# Reading a nanobody interface on PncC

The target is nicotinamide-nucleotide amidohydrolase PncC from Shigella flexneri: MTDSELMQLSEQVGQALKARGATVTTAESCTGGWVAKVITDIAGSSAWFERGFVTYSNEAKAQMIGVREETLAQHGAVSEPVVVEMAIGALKAARADYAVSISGIAGPDGGSEEKPVGTVWFAFATARGEGITWRECFSGDRDAVRRQATAYALQTLWQQFLQNT

The starting nanobody is: QVQLVETGGGLVQPGGSLRLSCTASGFDVEYANMNWVRQAPGKGLEWLSGISFGGGNTYYADSVKGRFTISRDNAKNTLYLQMNSLQPDDTAVYFCAKSPYFSSLPGDLGELDIWGQGTQVTVSS

A model of the two together, with the target as the first chain:
């Protein structure tokens, strides 16, 4: 997805959030703040985005947004249980209506047979207790994986929570 | 320290009622999927009820549906189980437990990650 397409998607997300009087937060690891950057590219985005969390280390996940050390030790940072705790933790800390969390292996190193480079876990949570998780394996170099993960986070937020409600 | 403490158990006559309480510390029940589970004497664990975070959905096992009501008070950080029309086969140790996932469906009992110590409920004439 191009920068122009990301900006169009971000505008759609922002308009839907504004119409609901709702806010979104982010908990980003491998995307390094790129989701928050795309959200804030839209003028007036402070109305629906007050804060995001860049939880780039396991310590940051625990300290900033309350991911449990036991969950990190048992499952690793790139896992369903960790992204769930990241999303819930961000939702609570930000007092937001929606949260998206991203943890993955952008490469070039860090992959395994079970979690190859390009593996990214997502979680999406609402203040009403709804939530979903997704796992994708993106192709390309580190920048391509991070860009695709950024696009996927916003596209899924739009399609699953904002497009038809 | 993450902890769950159940209270409110005791002896009650058949047809009676009890309300169990489960007070959490170290996390907020508002942002957790919470469950009630029981273990009758000499039996395995039986999942009874769940409530999603945000209070959006409640779920019940068929054995207790219509008689038991799960609720919570976020200001007191406390989960409740109102038990009505109690019968002798409701005699058990009752536990509250936290789910690690969004889903409020009855999870695999092995997936519940934080448990209280339990409270005894005895239904006897």
């Amino acid at each position: 997805m191009t920068d122009s397409e990301l900006m169009q998607l971000s505008e759609q997300v922002g308009q839907a959030l504004k119409a609901r009087g709702a806010t979104v937060t982010t908990a980003e690891s491998c995307t390094g703040g790129w989701v928050a950057k795309v959200i804030t590219d839209i003028a007036g985005s402070s109305a629906w985005f007050e804060r995001g969390f860049v939880t780039y280390s396991n310590e940051a996940k625990a300290q900033m947004i309350g991911v449990r050390e036991e969950t990190l030790a048992q499952h690793g940072a790139v896992s369903e249980p960790v992204v769930v705790e990241m999303a819930i933790g961000a939702l609570k800390a930000a007092r937001a209506d929606y949260a998206v969390s991203i943890s993955g292996i952008a490469g070039p190193d860090g992959g395994s047979e079970e979690k190859p480079v390009g593996t990214v876990w997502f979680a999406f949570a609402t203040a009403r207790g709804e939530g979903i998780t997704w796992r994708e394996c993106f192709s390309g170099d580190r920048d391509a994986v991070r860009r695709q993960a950024t696009a996927y986070a916003l596209q899924t937020l739009w399609q699953q929570f904002l497009q038809n409600t | 320290q993450v902890q769950l403490v159940e209270t409110g158990g005791g002896l009650v006559q058949p047809g009676g009622s009890l309300r169990l309480s489960c007070t959490a510390s170290g996390f907020d029940v508002e942002y957790a999927n919470m469950n009630w589970v029981r273990q009758a004497p000499g039996k395995g664990l039986e999942w009874l009820s769940g409530i999603s975070f945000g209070g959006g959905n409640t779920y019940y096992a068929d054995s207790v549906k219509g008689r038991f009501t799960i609720s919570r008070d976020n200001a007191k950080n406390t989960l409740y189980l109102q038990m009505n029309s109690l019968q002798p086969d409701d005699t058990a140790v009752y536990f509250c437990a936290k789910s690690p996932y969004f889903s409020s469906l009855p999870g695999d009992l092995g997936e519940l990650d934080i448990w209280g110590q339990g409270t005894q409920v005895t239904v006897s004439s």

The site combines a target helix bearing V84, I88, L91 and K92 with two strands, A123 to T126 and G129 to T133, joined by a turn at A127 and R128. Target R68 lies in a nearby loop. Of the binder's three binding loops, CDR1 starts at target K92, CDR2 near the turn, and CDR3 across the helix and strands.

All structures and binding outcomes here come from computational prediction, not from experiment. Numbering runs sequentially along each chain, without an antibody scheme. Each design makes substitutions in the incumbent, the best binder so far, and is compared with it.

## The loops along the helix

What follows from S52->N + F53->M + Y101->P? In CDR2, S52 grazes target G129 and F53 rests on target L91 and G129, while Y101 in CDR3 lies against target E80, P81 and V84.

Computed binding goes down sharply, and the starting design stays. No reliable placement emerges. Losing two aromatic rings may remove too much contact surface, but no single substitution can be blamed.

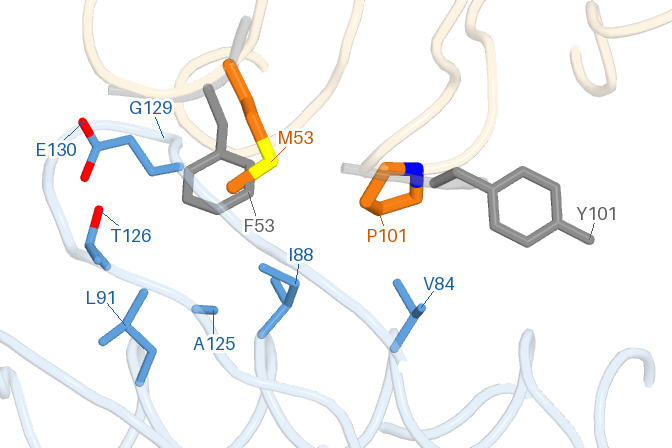
F53->M and Y101->P, with old side chains gray, new ones orange, and target residues including V84, I88, L91 and G129 blue. In every panel, a dashed line is a polar contact in that particular model; the discussion ignores those that don't recur across predictions.

How does P100->Y fare in CDR3, where the proline only brushes target V84?

Computed binding is about level, so the incumbent remains. The tyrosine finds no lasting partner, which may be why its bulk adds nothing. The binder shifts, and its D28 trades a salt bridge with target K92 for one with target R68.

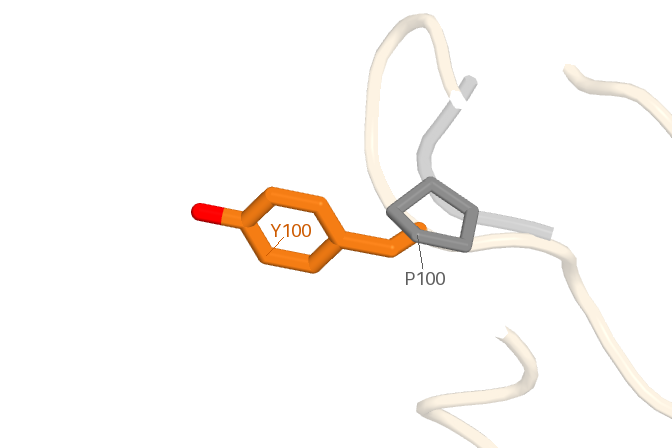
P100->Y, with the old binder laid onto the new pose and no target residue near enough to draw.

Binder D28 in CDR1 forms a salt bridge with target K92. What does D28->Y do?

This design is expected to be a weaker binder and is dropped. In a shifted pose, Y28 lies against target R68 and hydrogen-bonds to target E70, while binder E30 pairs with target R68 and K92. Binder Y31, F53 and Y101 each lose a packing contact, which may outweigh those gains.

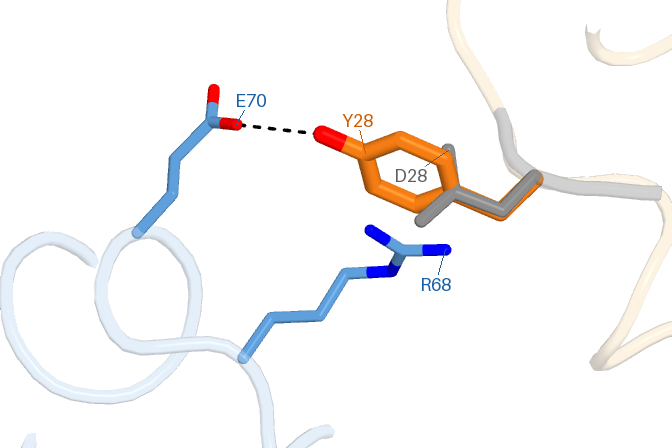
D28->Y beside target R68 and E70, with the old binder laid onto the new pose.

What about Y101->P alone, replacing the ring that covers target E80, P81 and V84?

Computed binding goes down, and the tyrosine stays. The complex has no dependable pose. Proline is smaller and restricts the backbone, which may suit CDR3 poorly in this particular sequence.

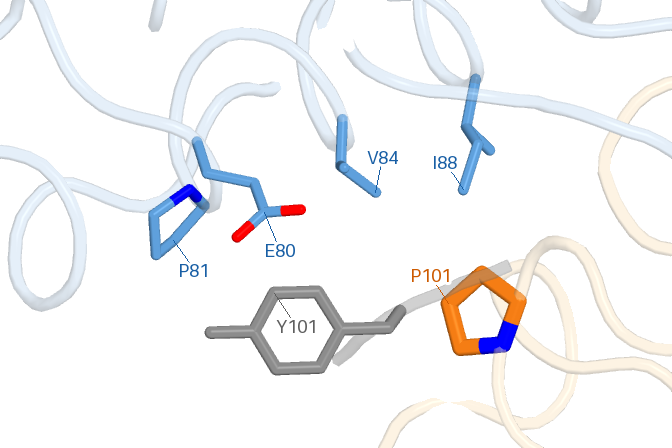
Y101->P with target E80, P81, V84 and I88.

In CDR1, Y31 leans on target K92. What happens with Y31->W?

Computed binding goes up slightly, making this the incumbent. W31 reaches both L91 and K92 of the target, plausibly because its larger ring covers more nonpolar surface. Binder G55 gains a backbone-to-backbone hydrogen bond with target A127, and binder Y101 gains target I88 while losing E80. Binder F53 leaves target L91.

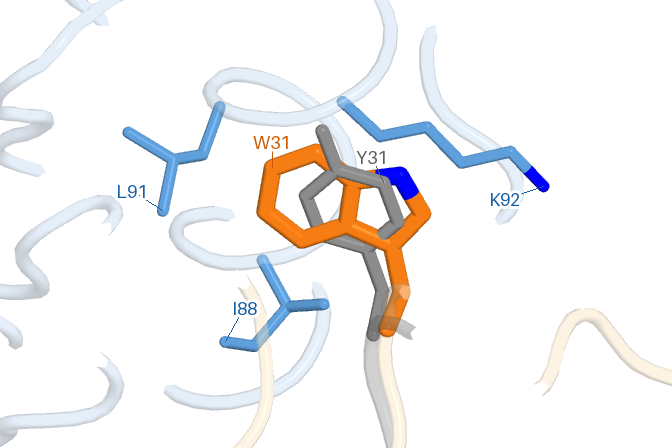
Y31->W with target I88, L91 and K92.

## The turn and the neighbouring helix

Where does W31->Y + S52->N + N57->K lead? W31 covers target L91 and K92. In CDR2, S52 skims target R128 and G129, and N57 just reaches that same arginine.

The result is expected to be a much weaker binder and is set aside. It cannot be placed with confidence. Undoing the small tryptophan gain seems insufficient to explain the fall, so the CDR2 pair probably contributes in this setting.

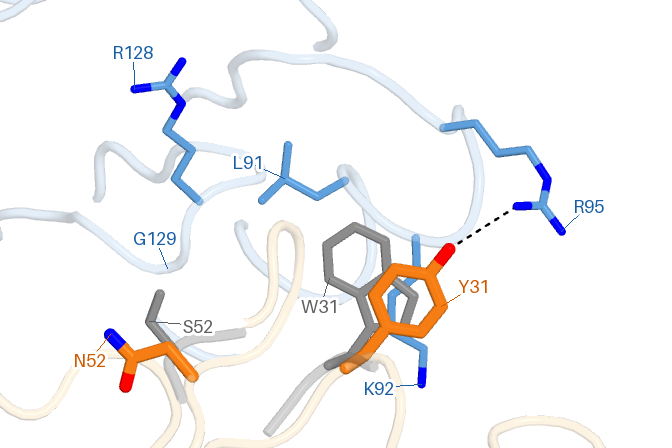
W31->Y and S52->N with target L91, K92, R95, R128 and G129.

Binder Y101 now sits on target V84 and I88. Does removing its hydroxyl through Y101->F matter?

Computed binding hardly changes, and Y101 is retained. The pose moves, putting F101 against target E80 and P81 and binder F102 against target A123. The hydroxyl appears dispensable here.

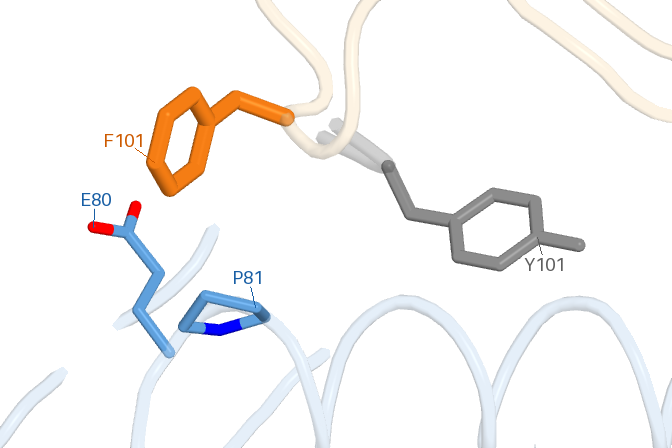
Y101->F near target E80 and P81, with the old binder laid onto the new pose.

What is the effect of E30->W in CDR1, where the glutamate makes a salt bridge with target R95?

Computed binding goes down steeply, leaving the incumbent in place. No trustworthy pose is available to explain why. Exchanging a charge pair for a bulky ring may upset this arrangement of the loop.

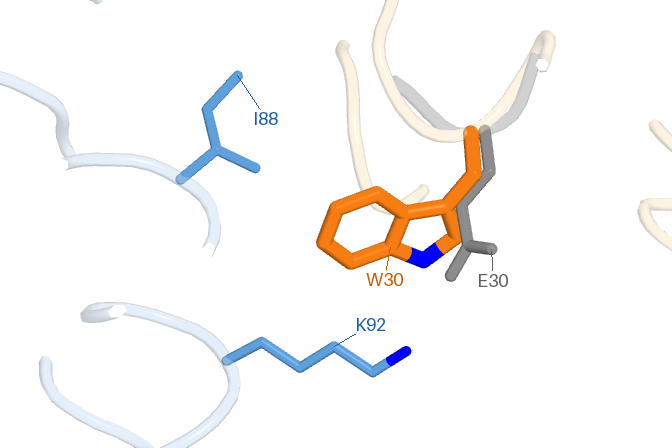
E30->W near target I88 and K92, with the old binder laid onto the new pose.

How does S52->N + N57->K + Y101->P compare? S52 lightly touches target R128 and G129, N57 grazes target R128, and Y101 rests on target V84 and I88.

This design is expected to be a stronger binder, and all three substitutions carry forward. N52 hydrogen-bonds to the backbone of target G129, K57 still only grazes target R128, and P101 keeps both helix contacts. Binder F102 gains contact with target F124.

The asparagine may secure the turn while proline fits the nonpolar helix face. Each substitution has already appeared in a losing design, so their value seems to depend on one another and perhaps on binder W31.

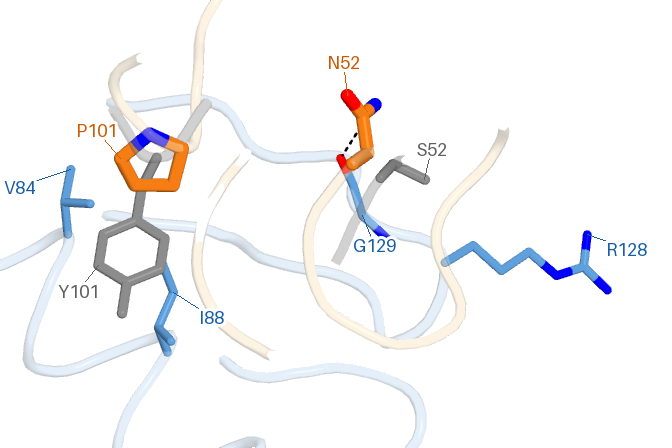
Y101->P and S52->N with target V84, I88, R128 and G129.

Binder F53 lies over target G129 and E130. What comes of F53->T?

A much weaker binder is expected, so F53 stays. The prediction settles on no convincing pose. A short, polar threonine probably cannot replace the broad face that phenylalanine lays over the strand, where glycine leaves the backbone exposed.

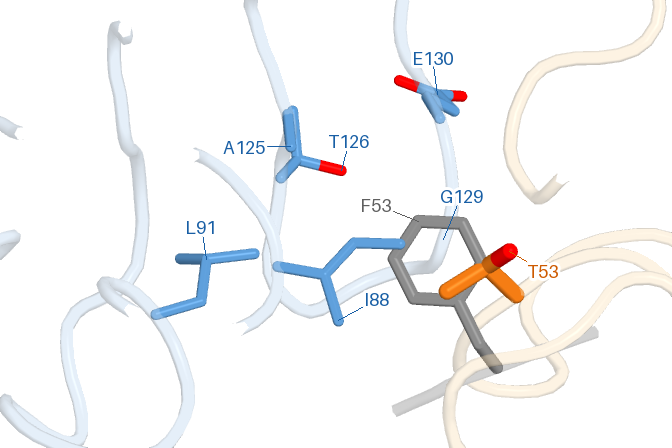
F53->T with target residues including I88, A125, G129 and E130.

## CDR1 and CDR2 across the site

Binder E30 now has no steady partner. What does shortening it through E30->D achieve?

Computed binding goes down, and the design is not kept. D30 gains a salt bridge and a backbone hydrogen bond with target K92, but binder D28 loses its own bridge to that lysine. Binder W31 exchanges target L91 for G66, E85 and G89, and binder G55 loses its bond to target A127. The rearrangement may cost more than it returns.

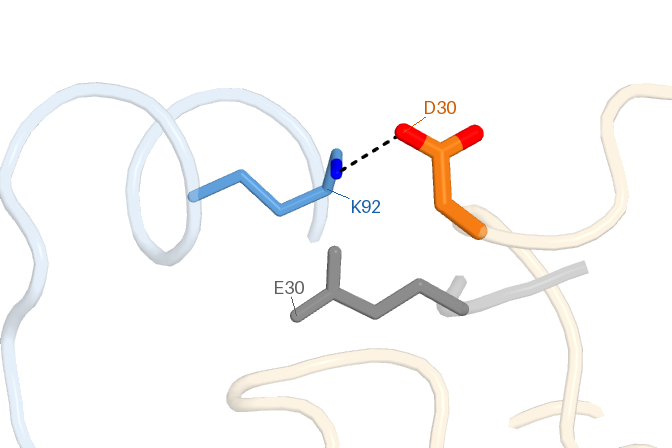
E30->D beside target K92.

What should be expected of D28->N + G54->V + K57->R? D28 pairs with target K92, while G54 and K57 in CDR2 brush target A127 and R128, respectively.

Computed binding goes down a long way, and the incumbent holds. There is no reliable pose. Neutralizing the aspartate or crowding the turn could be responsible, but the effects cannot be separated.

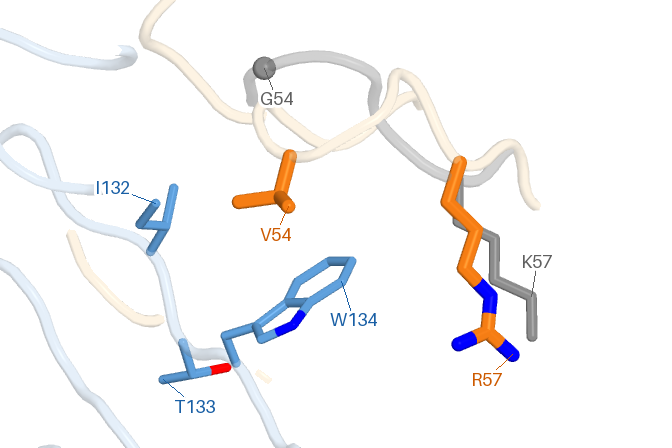
G54->V and K57->R with target I132, T133 and W134, the old binder laid onto the new pose.

And E30->D + W31->Y + G54->A? E30 lacks a stable contact, W31 covers target I88, L91 and K92, and G54 just meets target A127.

Computed binding goes up, and this becomes the incumbent. D30 takes over the salt bridge to target K92 from binder D28. Y31 lies along target E85, I88, G89 and K92 and hydrogen-bonds to the backbone of target I65, while A54 rests on target A127. The backbone of binder G26 bonds to target R68, and binder N52 to the backbone of target R128.

Aspartate alone was unfavourable, and tyrosine earlier trailed tryptophan. Together with alanine, they may allow a closer fit of both loops, though none earns the credit individually.

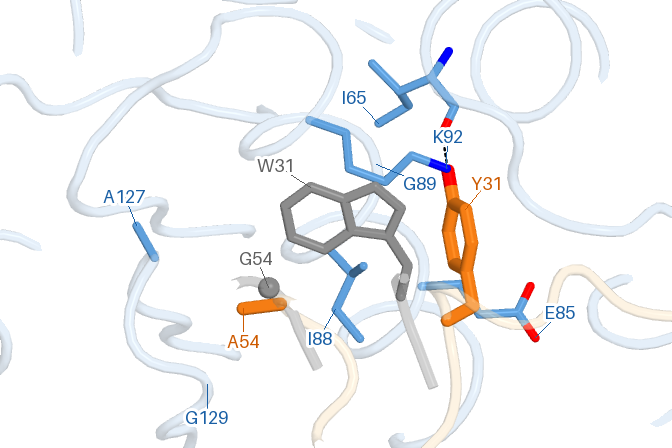
W31->Y and G54->A with target residues including I65, E85, I88, K92 and A127.

## The rim of the interface

What changes with A54->V + S103->G + G110->D? A54 touches target A127, while S103 and G110 in CDR3 have no consistent target contact.

Computed binding stays much the same, so none is adopted. V54 meets target A127 and G129, G103 grazes target G131, and D110 finds no partner. Binder N52 loses its bond to target R128, perhaps offsetting the added packing.

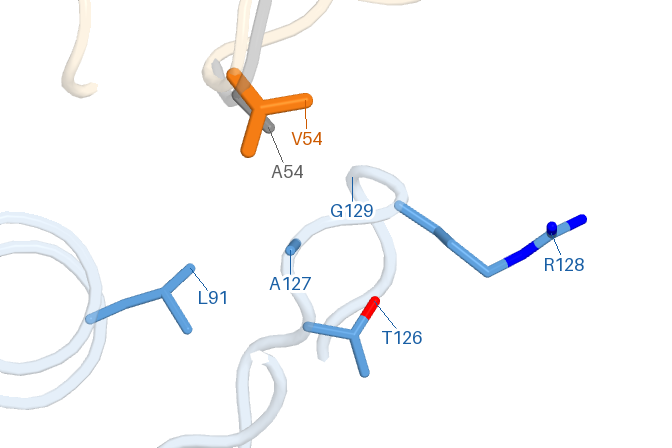
A54->V with target L91, T126, A127, R128 and G129.

Binder E111 in CDR3 also makes no steady target contact. How does E111->A turn out?

It is expected to be a slightly stronger binder and takes over as incumbent. A111 has no steady partner either, and the only new feature is that binder K57 approaches the like charge of target R128. The contacts do not explain the gain.

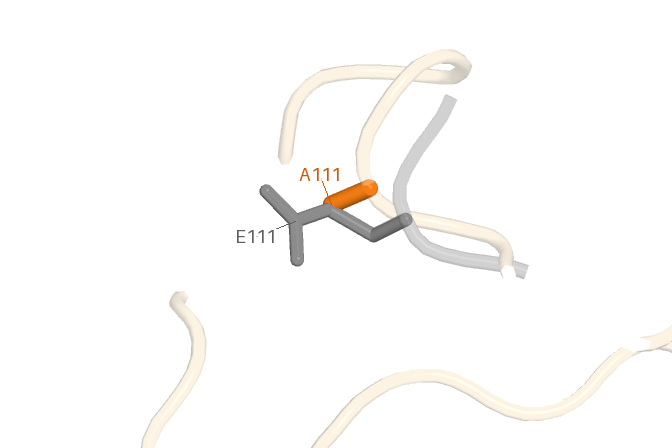
E111->A, with no target residue close enough to draw.

With binder K57 near the positive charge of target R128, what does K57->W bring?

Computed binding goes down, and lysine remains. W57 lies against target R128, so an apparent repulsion gives way to packing without benefit. The contacts leave this unexplained, though a flexible, polar side chain may suit this edge better than a large ring.

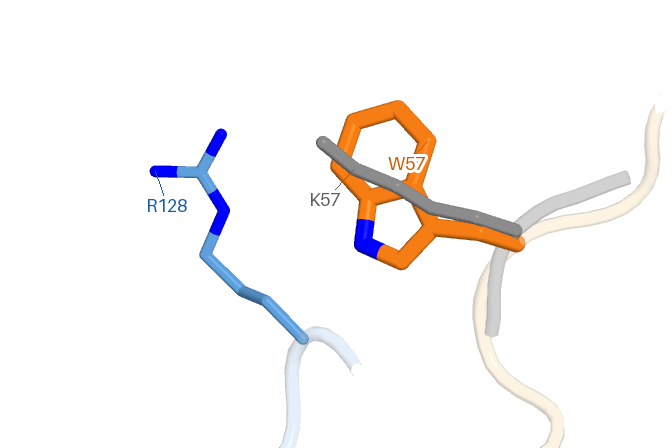
K57->W beside target R128.

What results from D30->W, given that the aspartate both touches target K92 and pairs with its charge?

Computed binding is essentially unchanged, and D30 stays. W30 covers target L91 and K92 and hydrogen-bonds to the backbone of target I88. Binder D28 resumes its bridge to target K92, while binder G26 loses its bond to target R68. These exchanges may balance, in contrast to the large loss with tryptophan here in an earlier sequence.

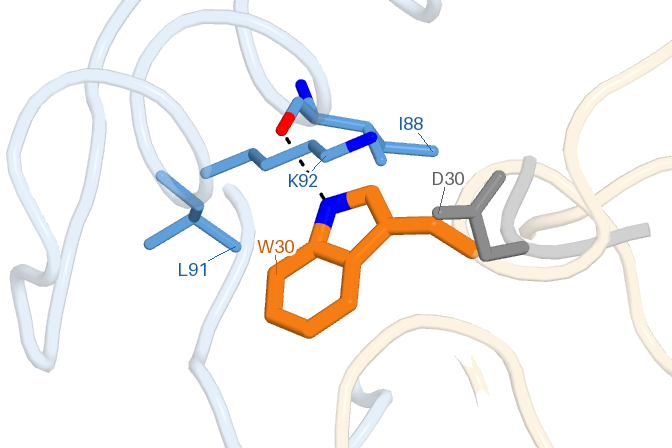
D30->W with target I88, L91 and K92.

Binder N52 hydrogen-bonds to the backbone of target R128 and rests on target G129. How does N52->F fare?

This design is expected to be a far weaker binder and is discarded. F52 still touches target G129, but its ring cannot form the hydrogen bond, and binder A54 loses contact with target A127. The turn probably needs a small, polar partner here.

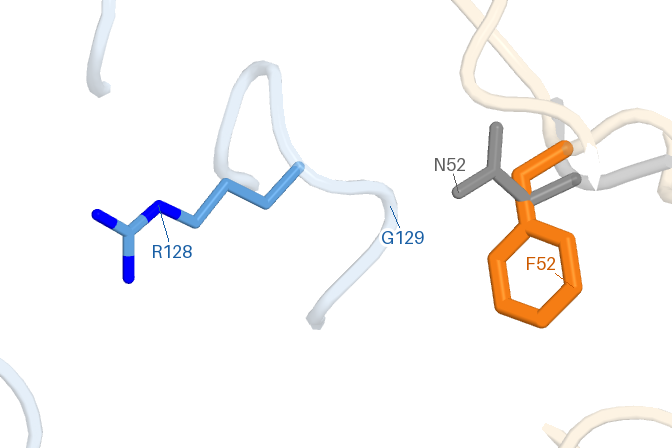
N52->F with target R128 and G129.

## The whole interface

The best design overall is the incumbent produced by E111->A, expected to be a far stronger binder than the start. It carries E30->D + S52->N + G54->A + N57->K + Y101->P + E111->A, and its predicted interface is confident.

Its sequence is: QVQLVETGGGLVQPGGSLRLSCTASGFDVDYANMNWVRQAPGKGLEWLSGINFAGGKTYYADSVKGRFTISRDNAKNTLYLQMNSLQPDDTAVYFCAKSPPFSSLPGDLGALDIWGQGTQVTVSS

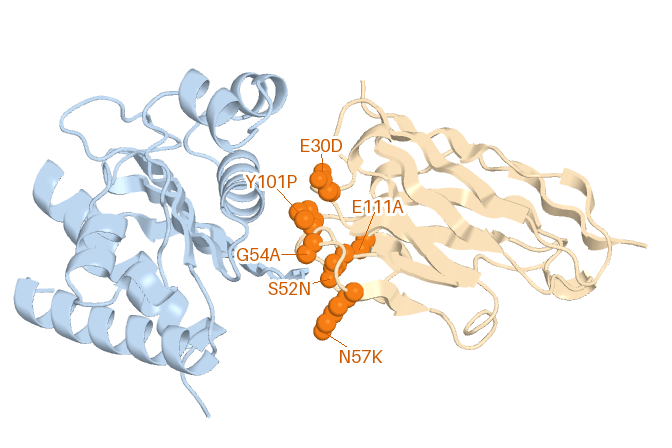
The final complex, with the target pale blue, the binder pale orange and side chains that differ from the start as orange spheres.

The predictions favor a nonpolar centre spanning the target's helix and strands. Binder Y31, F53, P101 and F102 all meet target I88. Position 31 accommodates tyrosine or tryptophan depending on its neighbours, and position 53 appears to need its ring. Binder F102 reaches from the helix to both strands, although it is never varied. Proline at 101 is favored only in combination.

Around that centre, the predictions favor an aspartate at binder position 28 or 30 paired with target K92, asparagine at 52 bonded to the target backbone at the turn, and a compact residue such as alanine at 54. They argue against phenylalanine at 52, threonine at 53, tryptophan at 57 and tyrosine at 28. Added contacts alone are a poor guide, and substitutions at binder positions 30, 31, 52 and 101 are best judged together with the surrounding loops.